# Nanobody substitutions against a Luteibacter DUF4156 protein

The target is a DUF4156 domain-containing protein from Luteibacter.

Target sequence: MRTLWVSAVAWLPLAAAAQWSSFDARDHQVVDPFAVSACSDAASQEVRSRMPSAGSVKVTRADGSVAGESRVDVSGDGSFAGAGGQAQTFTFRCSYDTKARTTSGVTVLL

Starting nanobody, numbered sequentially along the chain: DVQLVESGGGLVQPGGSLRLSCAASESIFSSDIMAWYRQGPGEQRELVAVIYSGDLTNYADSVKGRFTISRDNAKNMVYLLMSNLRPEDTAVYYCNRYGSDPWGQGTQVTVSS

In silico complex, binder last:
């Protein structure tokens, strides 16, 4: 009769360390609302600069998405009153640095 | 067109408080962005406070901790509670959605001893 006892040394300290990654709030990065407002302002200014006769410049939609640790990308649409008062539309894109609080890469398509 | 009407400004001493109100002619506050801007004498208009979908807020560094933006969607109202006012807060205050034309007349805030 051979009595065999086997000590199963289960090393699961790394996995069993209860990696509570589900408590990590990293995926809860929210759009800094300054990005949306600042980019909308910058787009409106760009329309006025390119179209000095433009009236009633309006942004009608602007959406931001987190694009980096301190970057939000913004895109949107708008309209303005062209020469003769006819409504014309534009789209825009812009980036916002949430630490420097500055816009960059403002692009308007008329 | 939606009209935005600012009110609640006035003359106040340094350290005082005011609550500004922004009334909309239509229900435009549901899930949209609303912002307060200000323009001091001889200055460009600056963004002061923003409230975004889900009550996300942010503030200019110069007012953070002193100003609070809020909204009441049932009343189509946006507010700016200003406390511990300073002379440099003297400006005409405007509410606007995207910085879009047209702008309202604004409400004057004057902080002076």
């Amino acid at each position: 009769m051979r009595t065999l006892w086997v000590s199963a040394v289960a090393w699961l300290p790394l996995a069993a360390a209860a990696q509570w990654s589900s408590f990590d709030a990293r995926d809860h990065q929210v759009v800094d609302p300054f990005a949306v407002s600042a980019c909308s302002d910058a787009a409106s200014q760009e329309v006025r600069s390119r179209m000095p006769s433009a009236g009633s410049v309006k942004v009608t939609r602007a959406d931001g998405s987190v694009a980096g640790e301190s970057r939000v990308d913004v895109s949107g649409d708008g309209s303005f009153a062209g020469a003769g008062g006819q409504a014309q539309t534009f789209t825009f894109r812009c980036s916002y640095d949430t630490k420097a609080r500055t816009t960059s890469g403002v692009t308007v398509l008329l | 067109d939606v009209q935005l009407v600012e009110s609640g400004g006035g003359l106040v001493q340094p350290g005082g408080s005011l609550r500004l109100s922004c009334a909309a002619s239509e229900s435009i506050f549901s899930s949209d962005i609303m912002a307060w801007y200000r323009q001091g004498p001889g200055e460009q208009r600056e963004l002061v406070a923003v409230i975004y979908s889900g009550d996300l807020t942010n503030y200019a560094d110069s007012v953070k901790g002193r100003f609070t933006i809020s909204r009441d969607n049932a009343k189509n109202m946006v507010y700016l509670l200003m406390s511990n006012l300073r002379p440099e807060d003297t400006a005409v205050y405007y509410c606007n959605r995207y910085g879009s034309d047209p702008w309202g007349q604004g409400t004057q805030v004057t902080v002076s001893s």

All structures and binding effects here are computed, not measured, and may be mistaken.

## CDR3 and the CDR2 contact with target Pro33

Checked in silico, tyrosine 98 to leucine with serine 100 to glutamine looks like a large downgrade from the parent, the starting nanobody. In the parent's CDR3, Tyr98 lies against target Val36, Ser40, Val59, Arg61 and Ala62, while Ser100 touches target Lys58 and hydrogen-bonds to the backbone of target Val59. The mutant has no reliable placement. Leucine may cover too little surface, or glutamine may be too long for that bond.

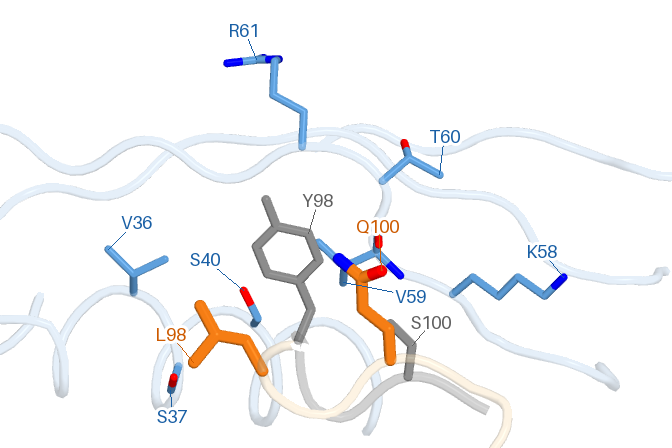
Tyrosine 98 to leucine and serine 100 to glutamine on the parent's pose near target Val36, Lys58 and Val59, with old side chains gray, new ones orange and target residues blue. Each close-up shows one of several predicted models, with close polar atoms joined by dashes; the description keeps to bonds found in a majority of the models.

For tyrosine 52 to phenylalanine with glycine 99 to tyrosine, the predicted outcome is a large loss of affinity. The parent's Tyr52, in CDR2, rests on target Val31 and Pro33, and its Gly99 grazes target Asp41 and Ser44. How the mutant binds is unresolved. One substitution removes only a hydroxyl, whereas the other puts a ring where there may be little room.

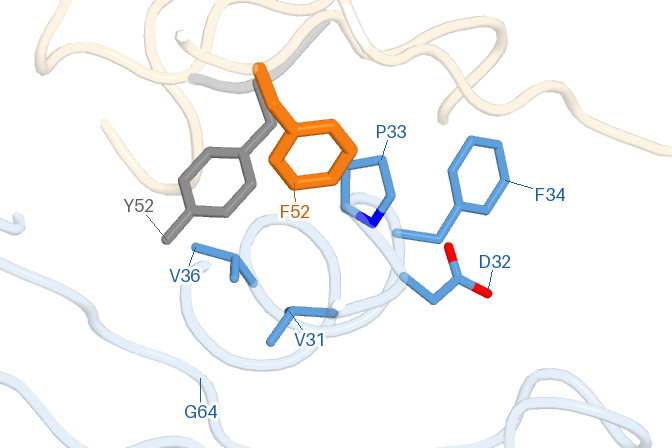
Tyrosine 52 to phenylalanine on the parent's pose, near target Val31 and Pro33.

Tyrosine 52 to methionine with serine 100 to threonine probably leaves the nanobody binding much less tightly. The pose changes: Met52 keeps target Pro33 but exchanges target Val31 for Val36 and Ser37. Binder Thr100 holds no lasting contact, so the hydrogen bond to the target's Val59 backbone is gone.

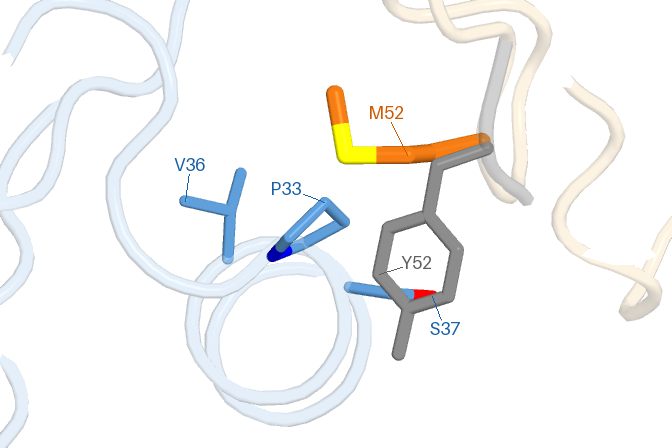
Tyrosine 52 to methionine near target Pro33, Val36 and Ser37, with the parent overlaid on the new pose.

## CDR1 and the far end of CDR2

With isoleucine 33 to tyrosine and asparagine 58 to histidine, predicted binding comes out far weaker than the parent's. The parent's Ile33, in CDR1, makes a nonpolar contact with target Val36. Its Asn58 hydrogen-bonds to target Asp32 and touches target Pro33 and Phe34. The mutant cannot be placed with confidence, perhaps because the larger rings crowd this patch.

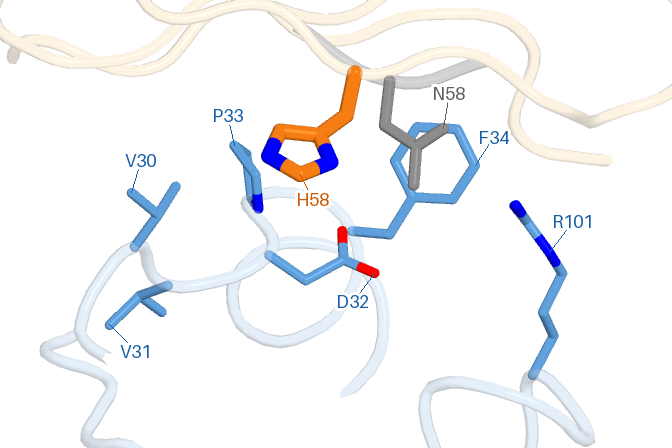
Asparagine 58 to histidine near target Asp32, Pro33, Phe34 and Arg101.

In silico, affinity declines sharply for isoleucine 33 to histidine with tyrosine 59 to lysine. No dependable complex emerges. Histidine is a more polar partner for target Val36 than isoleucine. The parent's Tyr59 bonds to target Arg101 through its backbone, which lysine could also do, but the added positive charge may be unwelcome near that arginine.

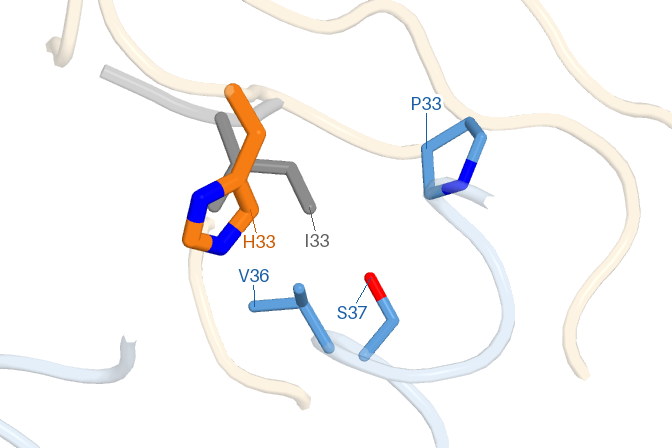
Isoleucine 33 to histidine on the parent's pose, near target Pro33, Val36 and Ser37.

## The aromatic contact in CDR3 and its CDR2 partners

Predicted binding by the mutant with tyrosine 59 to proline and tyrosine 98 to tryptophan trails far behind the parent's. Its position on the target is uncertain. Proline restricts the backbone that bonds to target Arg101, and tryptophan may be too large for the site between target Val36 and Val59.

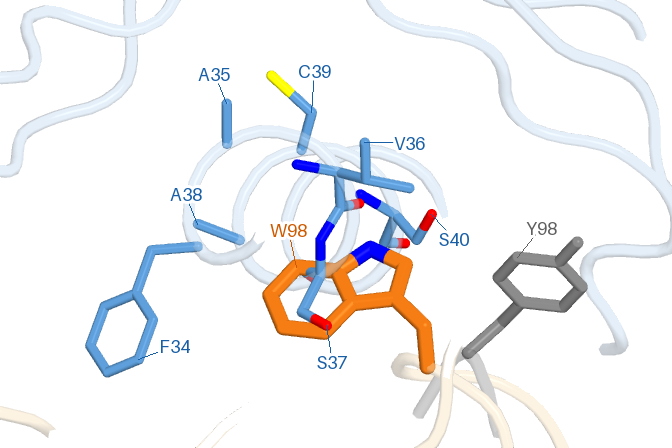
Tyrosine 98 to tryptophan on the parent's pose, near target Val36, Ser37 and Ser40.

In a computational check, leucine 56 to valine with tyrosine 98 to phenylalanine looks neutral, and the parent is retained. Binder Phe98 keeps target Val36, Ser40, Val59 and Ala62 but loses Arg61. Binder position 56 moves from target Val30 to Pro33, and binder Tyr52 leaves target Val31. In this combination, the ring at position 98 appears sufficient without its hydroxyl.

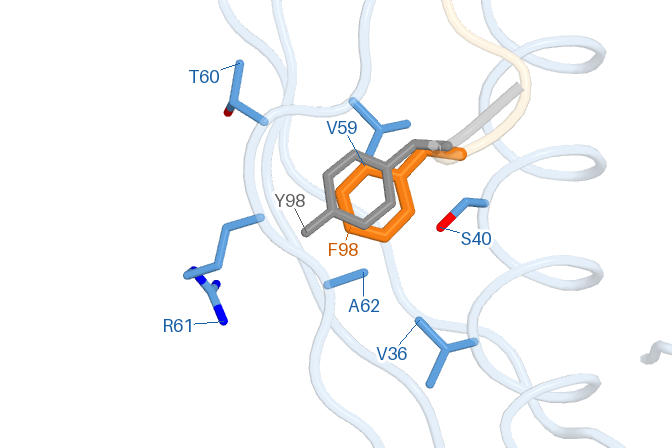
Tyrosine 98 to phenylalanine near target Val36, Ser40, Val59 and Ala62, with the parent overlaid on the new pose.

Threonine 57 to serine with tyrosine 98 to phenylalanine gives a large predicted loss of affinity. The parent's Thr57 only brushes target Pro33. In the mutant the pose shifts, neither new residue stays in contact, and binder Tyr52 and Leu56 lose target Val31 and Val30. Since Phe98 is tolerated alongside Val56, either Ser57 is harmful or Phe98 depends on its partner substitution.

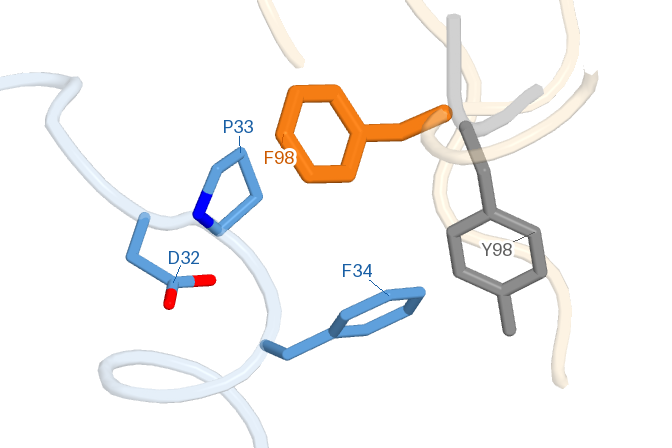
Tyrosine 98 to phenylalanine with target Asp32, Pro33 and Phe34, the parent overlaid on the new pose.

## Nonpolar contacts around target Val30 to Val36

Valine 50 to isoleucine with leucine 56 to methionine is expected to leave binding much looser. The parent's Val50 sits against target Pro33 and Phe34, and its Leu56 against target Val30. Both replacements remain nonpolar, yet no clear binding mode is found, which suggests that shape matters as well as hydrophobicity.

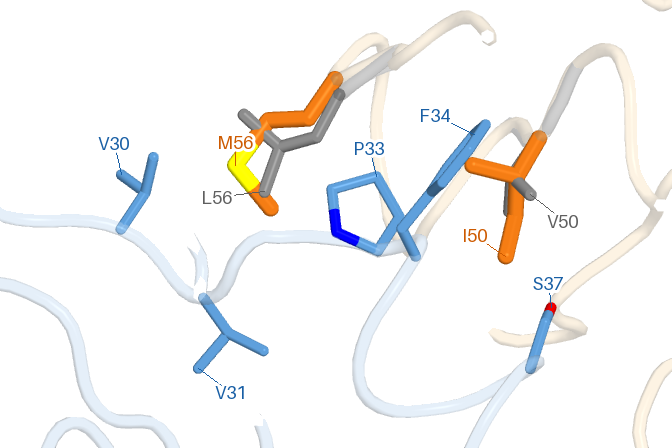
Valine 50 to isoleucine and leucine 56 to methionine on the parent's pose, near target Val30, Pro33 and Phe34.

With isoleucine 33 to threonine and leucine 56 to glycine, modelled binding comes out much weaker. The mutant has no trustworthy pose. Both substitutions remove nonpolar surface, facing target Val36 and Val30 respectively, and glycine may also make CDR2 more flexible.

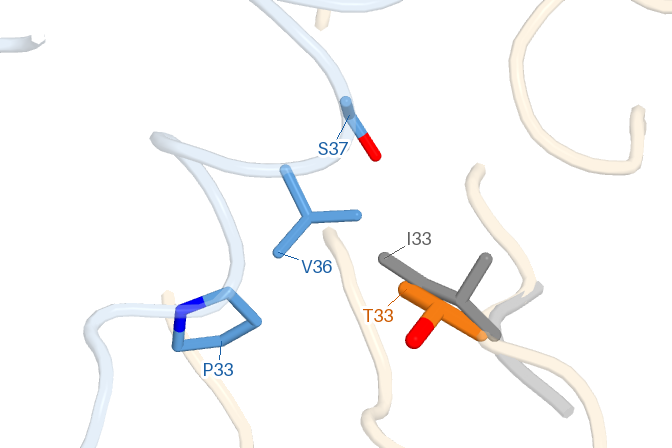
Isoleucine 33 to threonine on the parent's pose, near target Pro33, Val36 and Ser37.

## Charge and side-chain size in CDR3 and CDR2

Computed affinity falls steeply for valine 50 to isoleucine with aspartate 101 to tyrosine. The parent's Asp101 forms a salt bridge with target Arg48, touches target Ser56, and hydrogen-bonds to the backbone of target Val57, including through its own backbone. The mutant adopts another pose, in which Tyr101 keeps none of this and Ile50 retains target Pro33 but not Phe34. Losing the carboxylate is a plausible cause, though it is not tested alone.

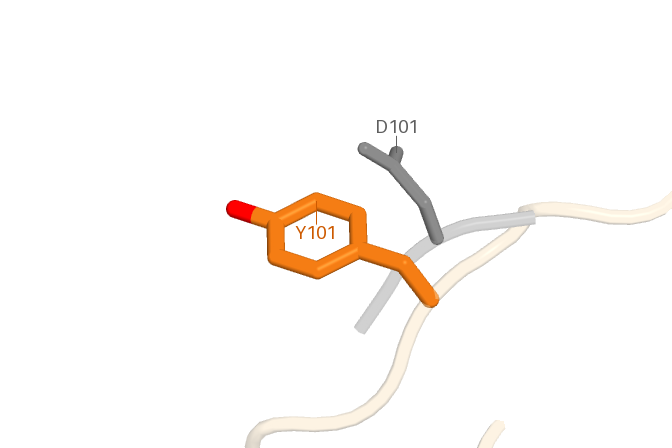
Aspartate 101 to tyrosine, with the parent overlaid on the new pose and no target residue drawn.

Modelled binding with tyrosine 52 to phenylalanine and glycine 99 to glutamate falls well short of the parent's. The arrangement of the complex is unclear. Glutamate would bring both bulk and negative charge near target Asp41. However, this mutant shares Phe52 with the earlier Tyr99 mutant, so that substitution could contribute to both losses.

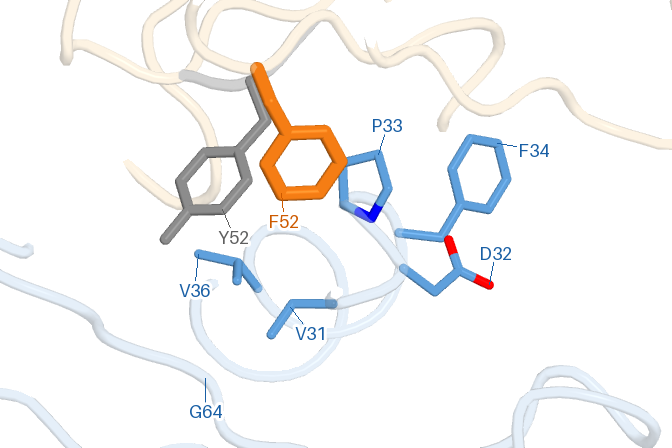
Tyrosine 52 to phenylalanine near target Val31, Asp32 and Pro33, shown on the parent's pose.

Tested in silico, glycine 54 to glutamate with leucine 56 to methionine appears to be a major step down. No convincing pose results. The parent's Gly54 has no persistent target contact, but glycine may permit a turn that positions CDR2. Met56, replacing the leucine against target Val30, is also common to an earlier weakened mutant.

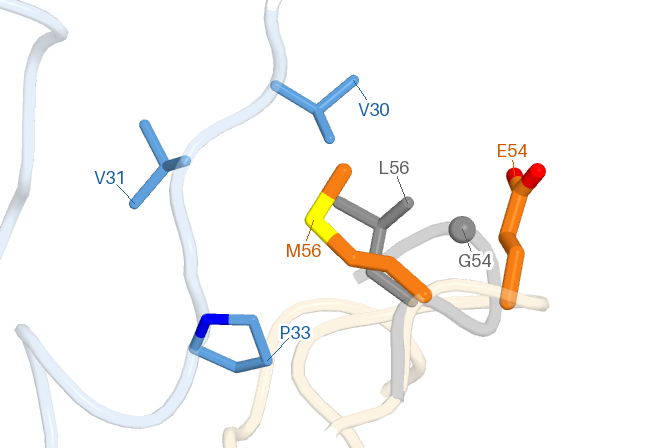
Glycine 54 to glutamate and leucine 56 to methionine on the parent's pose, near target Val30, Val31 and Pro33.

For tyrosine 52 to methionine with glycine 99 to tyrosine, the prediction is a large drop in affinity. Methionine removes the ring over target Val31 and Pro33, and the mutant cannot be positioned reliably. Tyr99 now accompanies a loss with either of two replacements at position 52, consistent with limited space near target Asp41 and Ser44.

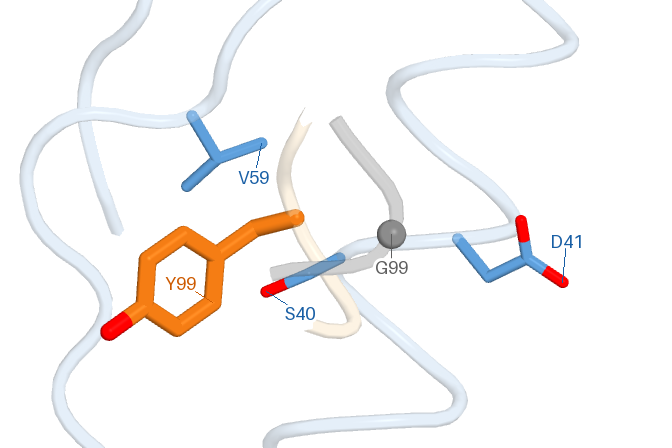
Glycine 99 to tyrosine near target Ser40, Asp41 and Val59.

Serine 31 to threonine with tyrosine 52 to threonine probably leaves the nanobody binding far more tightly, and this mutant becomes the parent. Binder position 31 makes no stable contact before or after. Thr52 keeps target Pro33 and gives up Val31. Binder Ile33 and Leu56 now also reach target Pro33, which binder Asn58 leaves, and framework Ala60 meets target Phe34. A compact residue at position 52 may let its neighbours close around the proline, although an indirect contribution from Thr31 cannot be excluded.

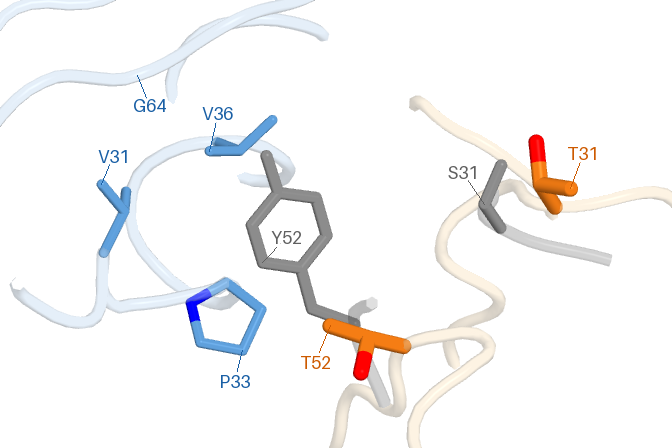
Tyrosine 52 to threonine and serine 31 to threonine, with target Val31, Pro33 and Val36.

With leucine 56 to isoleucine and glycine 99 to aspartate, predicted binding comes out far weaker than for the new parent. There, Leu56 spans target Val30 and Pro33, and Gly99 lightly touches target Asp41, Ser44 and Arg48. The mutant yields no well-defined complex. Aspartate could in principle pair with target Arg48, but crowding or repulsion from Asp41 may dominate, and isoleucine's different branching may also cost something.

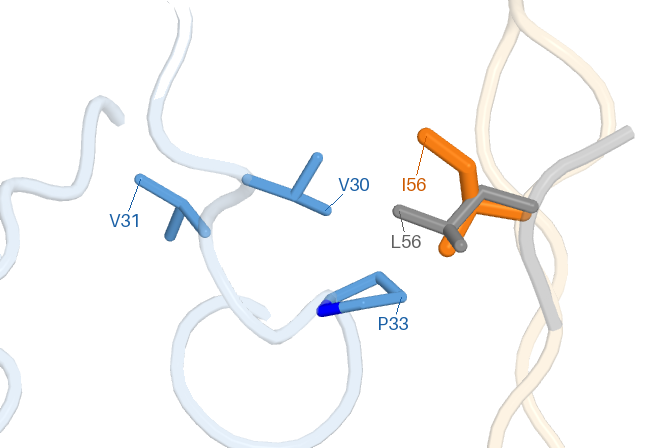
Leucine 56 to isoleucine on the parent's pose, near target Val30, Val31 and Pro33.

## CDR2 beside target Asp32 and Arg101

In silico, affinity declines for phenylalanine 29 to serine with asparagine 58 to glutamine. The parent's Asn58 hydrogen-bonds to target Asp32 and touches target Phe34. In a different pose, the longer Gln58 instead lies against target Val30 and Val31 and bonds to the latter's backbone. Binder position 29 has no regular target contact in either form, though losing its ring could unsettle CDR1.

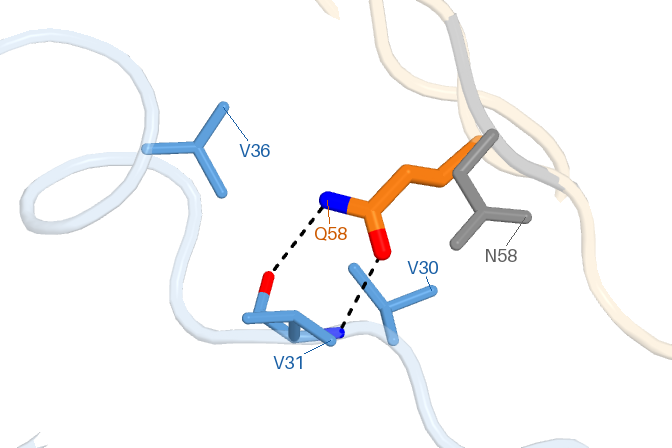
Asparagine 58 to glutamine near target Val30, Val31 and Val36, with the parent overlaid on the new pose.

Predicted binding with serine 53 to histidine and asparagine 58 to aspartate surpasses the parent's, and both substitutions are kept. Binder position 53 forms no sustained contact either way. Asp58 retains target Phe34 and gains a salt bridge with target Arg101, while the hydrogen bond to target Asp32 gives way to a close approach of like charges. Binder Thr52 takes over target Val30 from Leu56, and the backbone of binder Gly99 bonds to target Arg48. Binder Asp61 loses some packing with target Arg101 but keeps its salt bridge. The new ion pair plausibly outweighs the repulsion, although His53 is not tested separately.

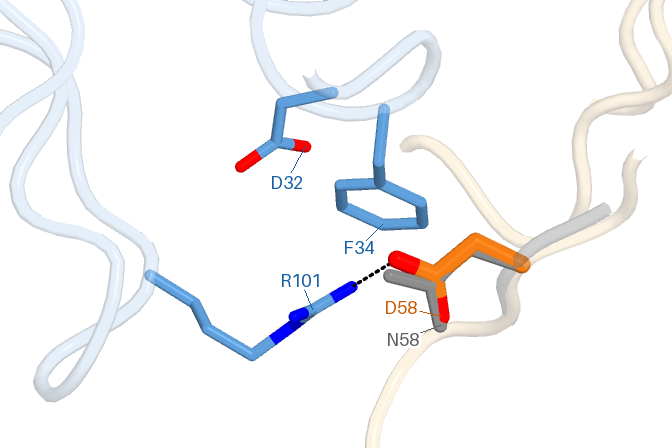
Asparagine 58 to aspartate near target Asp32, Phe34 and Arg101.

## The resulting interface

This last mutant is the best design overall. It carries Thr31, Thr52, His53 and Asp58, has a confidently modelled interface, and is predicted to bind far more strongly than the starting nanobody.

Final sequence: DVQLVESGGGLVQPGGSLRLSCAASESIFSTDIMAWYRQGPGEQRELVAVITHGDLTDYADSVKGRFTISRDNAKNMVYLLMSNLRPEDTAVYYCNRYGSDPWGQGTQVTVSS

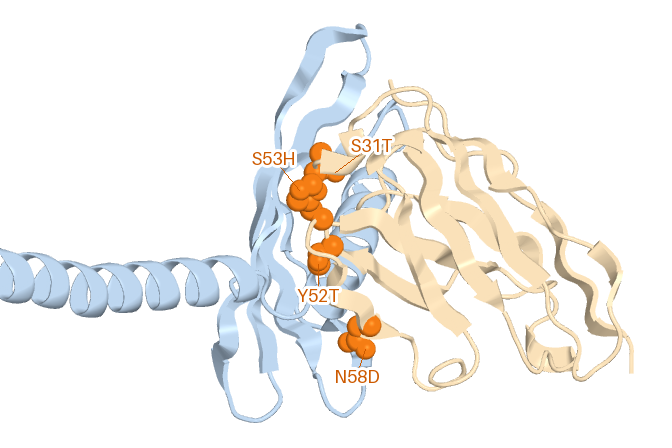
The whole final complex, with the target pale blue, the binder pale orange and side chains that differ from the start as orange spheres.

The predictions favor a close, largely nonpolar fit around target Pro33, Phe34 and Val36, supplied by binder Ile33, Leu47, Val50, Thr52, Leu56 and Ala60. Compact threonine is preferred at position 52. In CDR3, they favor a tyrosine-sized ring at 98 against target Ser40 and Val59, glycine at 99, and serine at 100 to bond with the target's Val59 backbone.

They also favor acidic side chains facing the target's basic ones: binder Asp101 with target Arg48, binder Asp58 and Asp61 with target Arg101, and binder Asp1 with target Lys58. Framework Arg45 makes the reverse pairing with target Asp41. These framework contacts are modelled but never varied.

The changes to avoid are bulky or acidic residues at binder position 99, polar or aromatic replacements for Ile33, longer side chains at 50 and 58, and loss of Ser100, Asp101 or Tyr59. Because every mutant carries two substitutions, these single-position preferences remain inferences.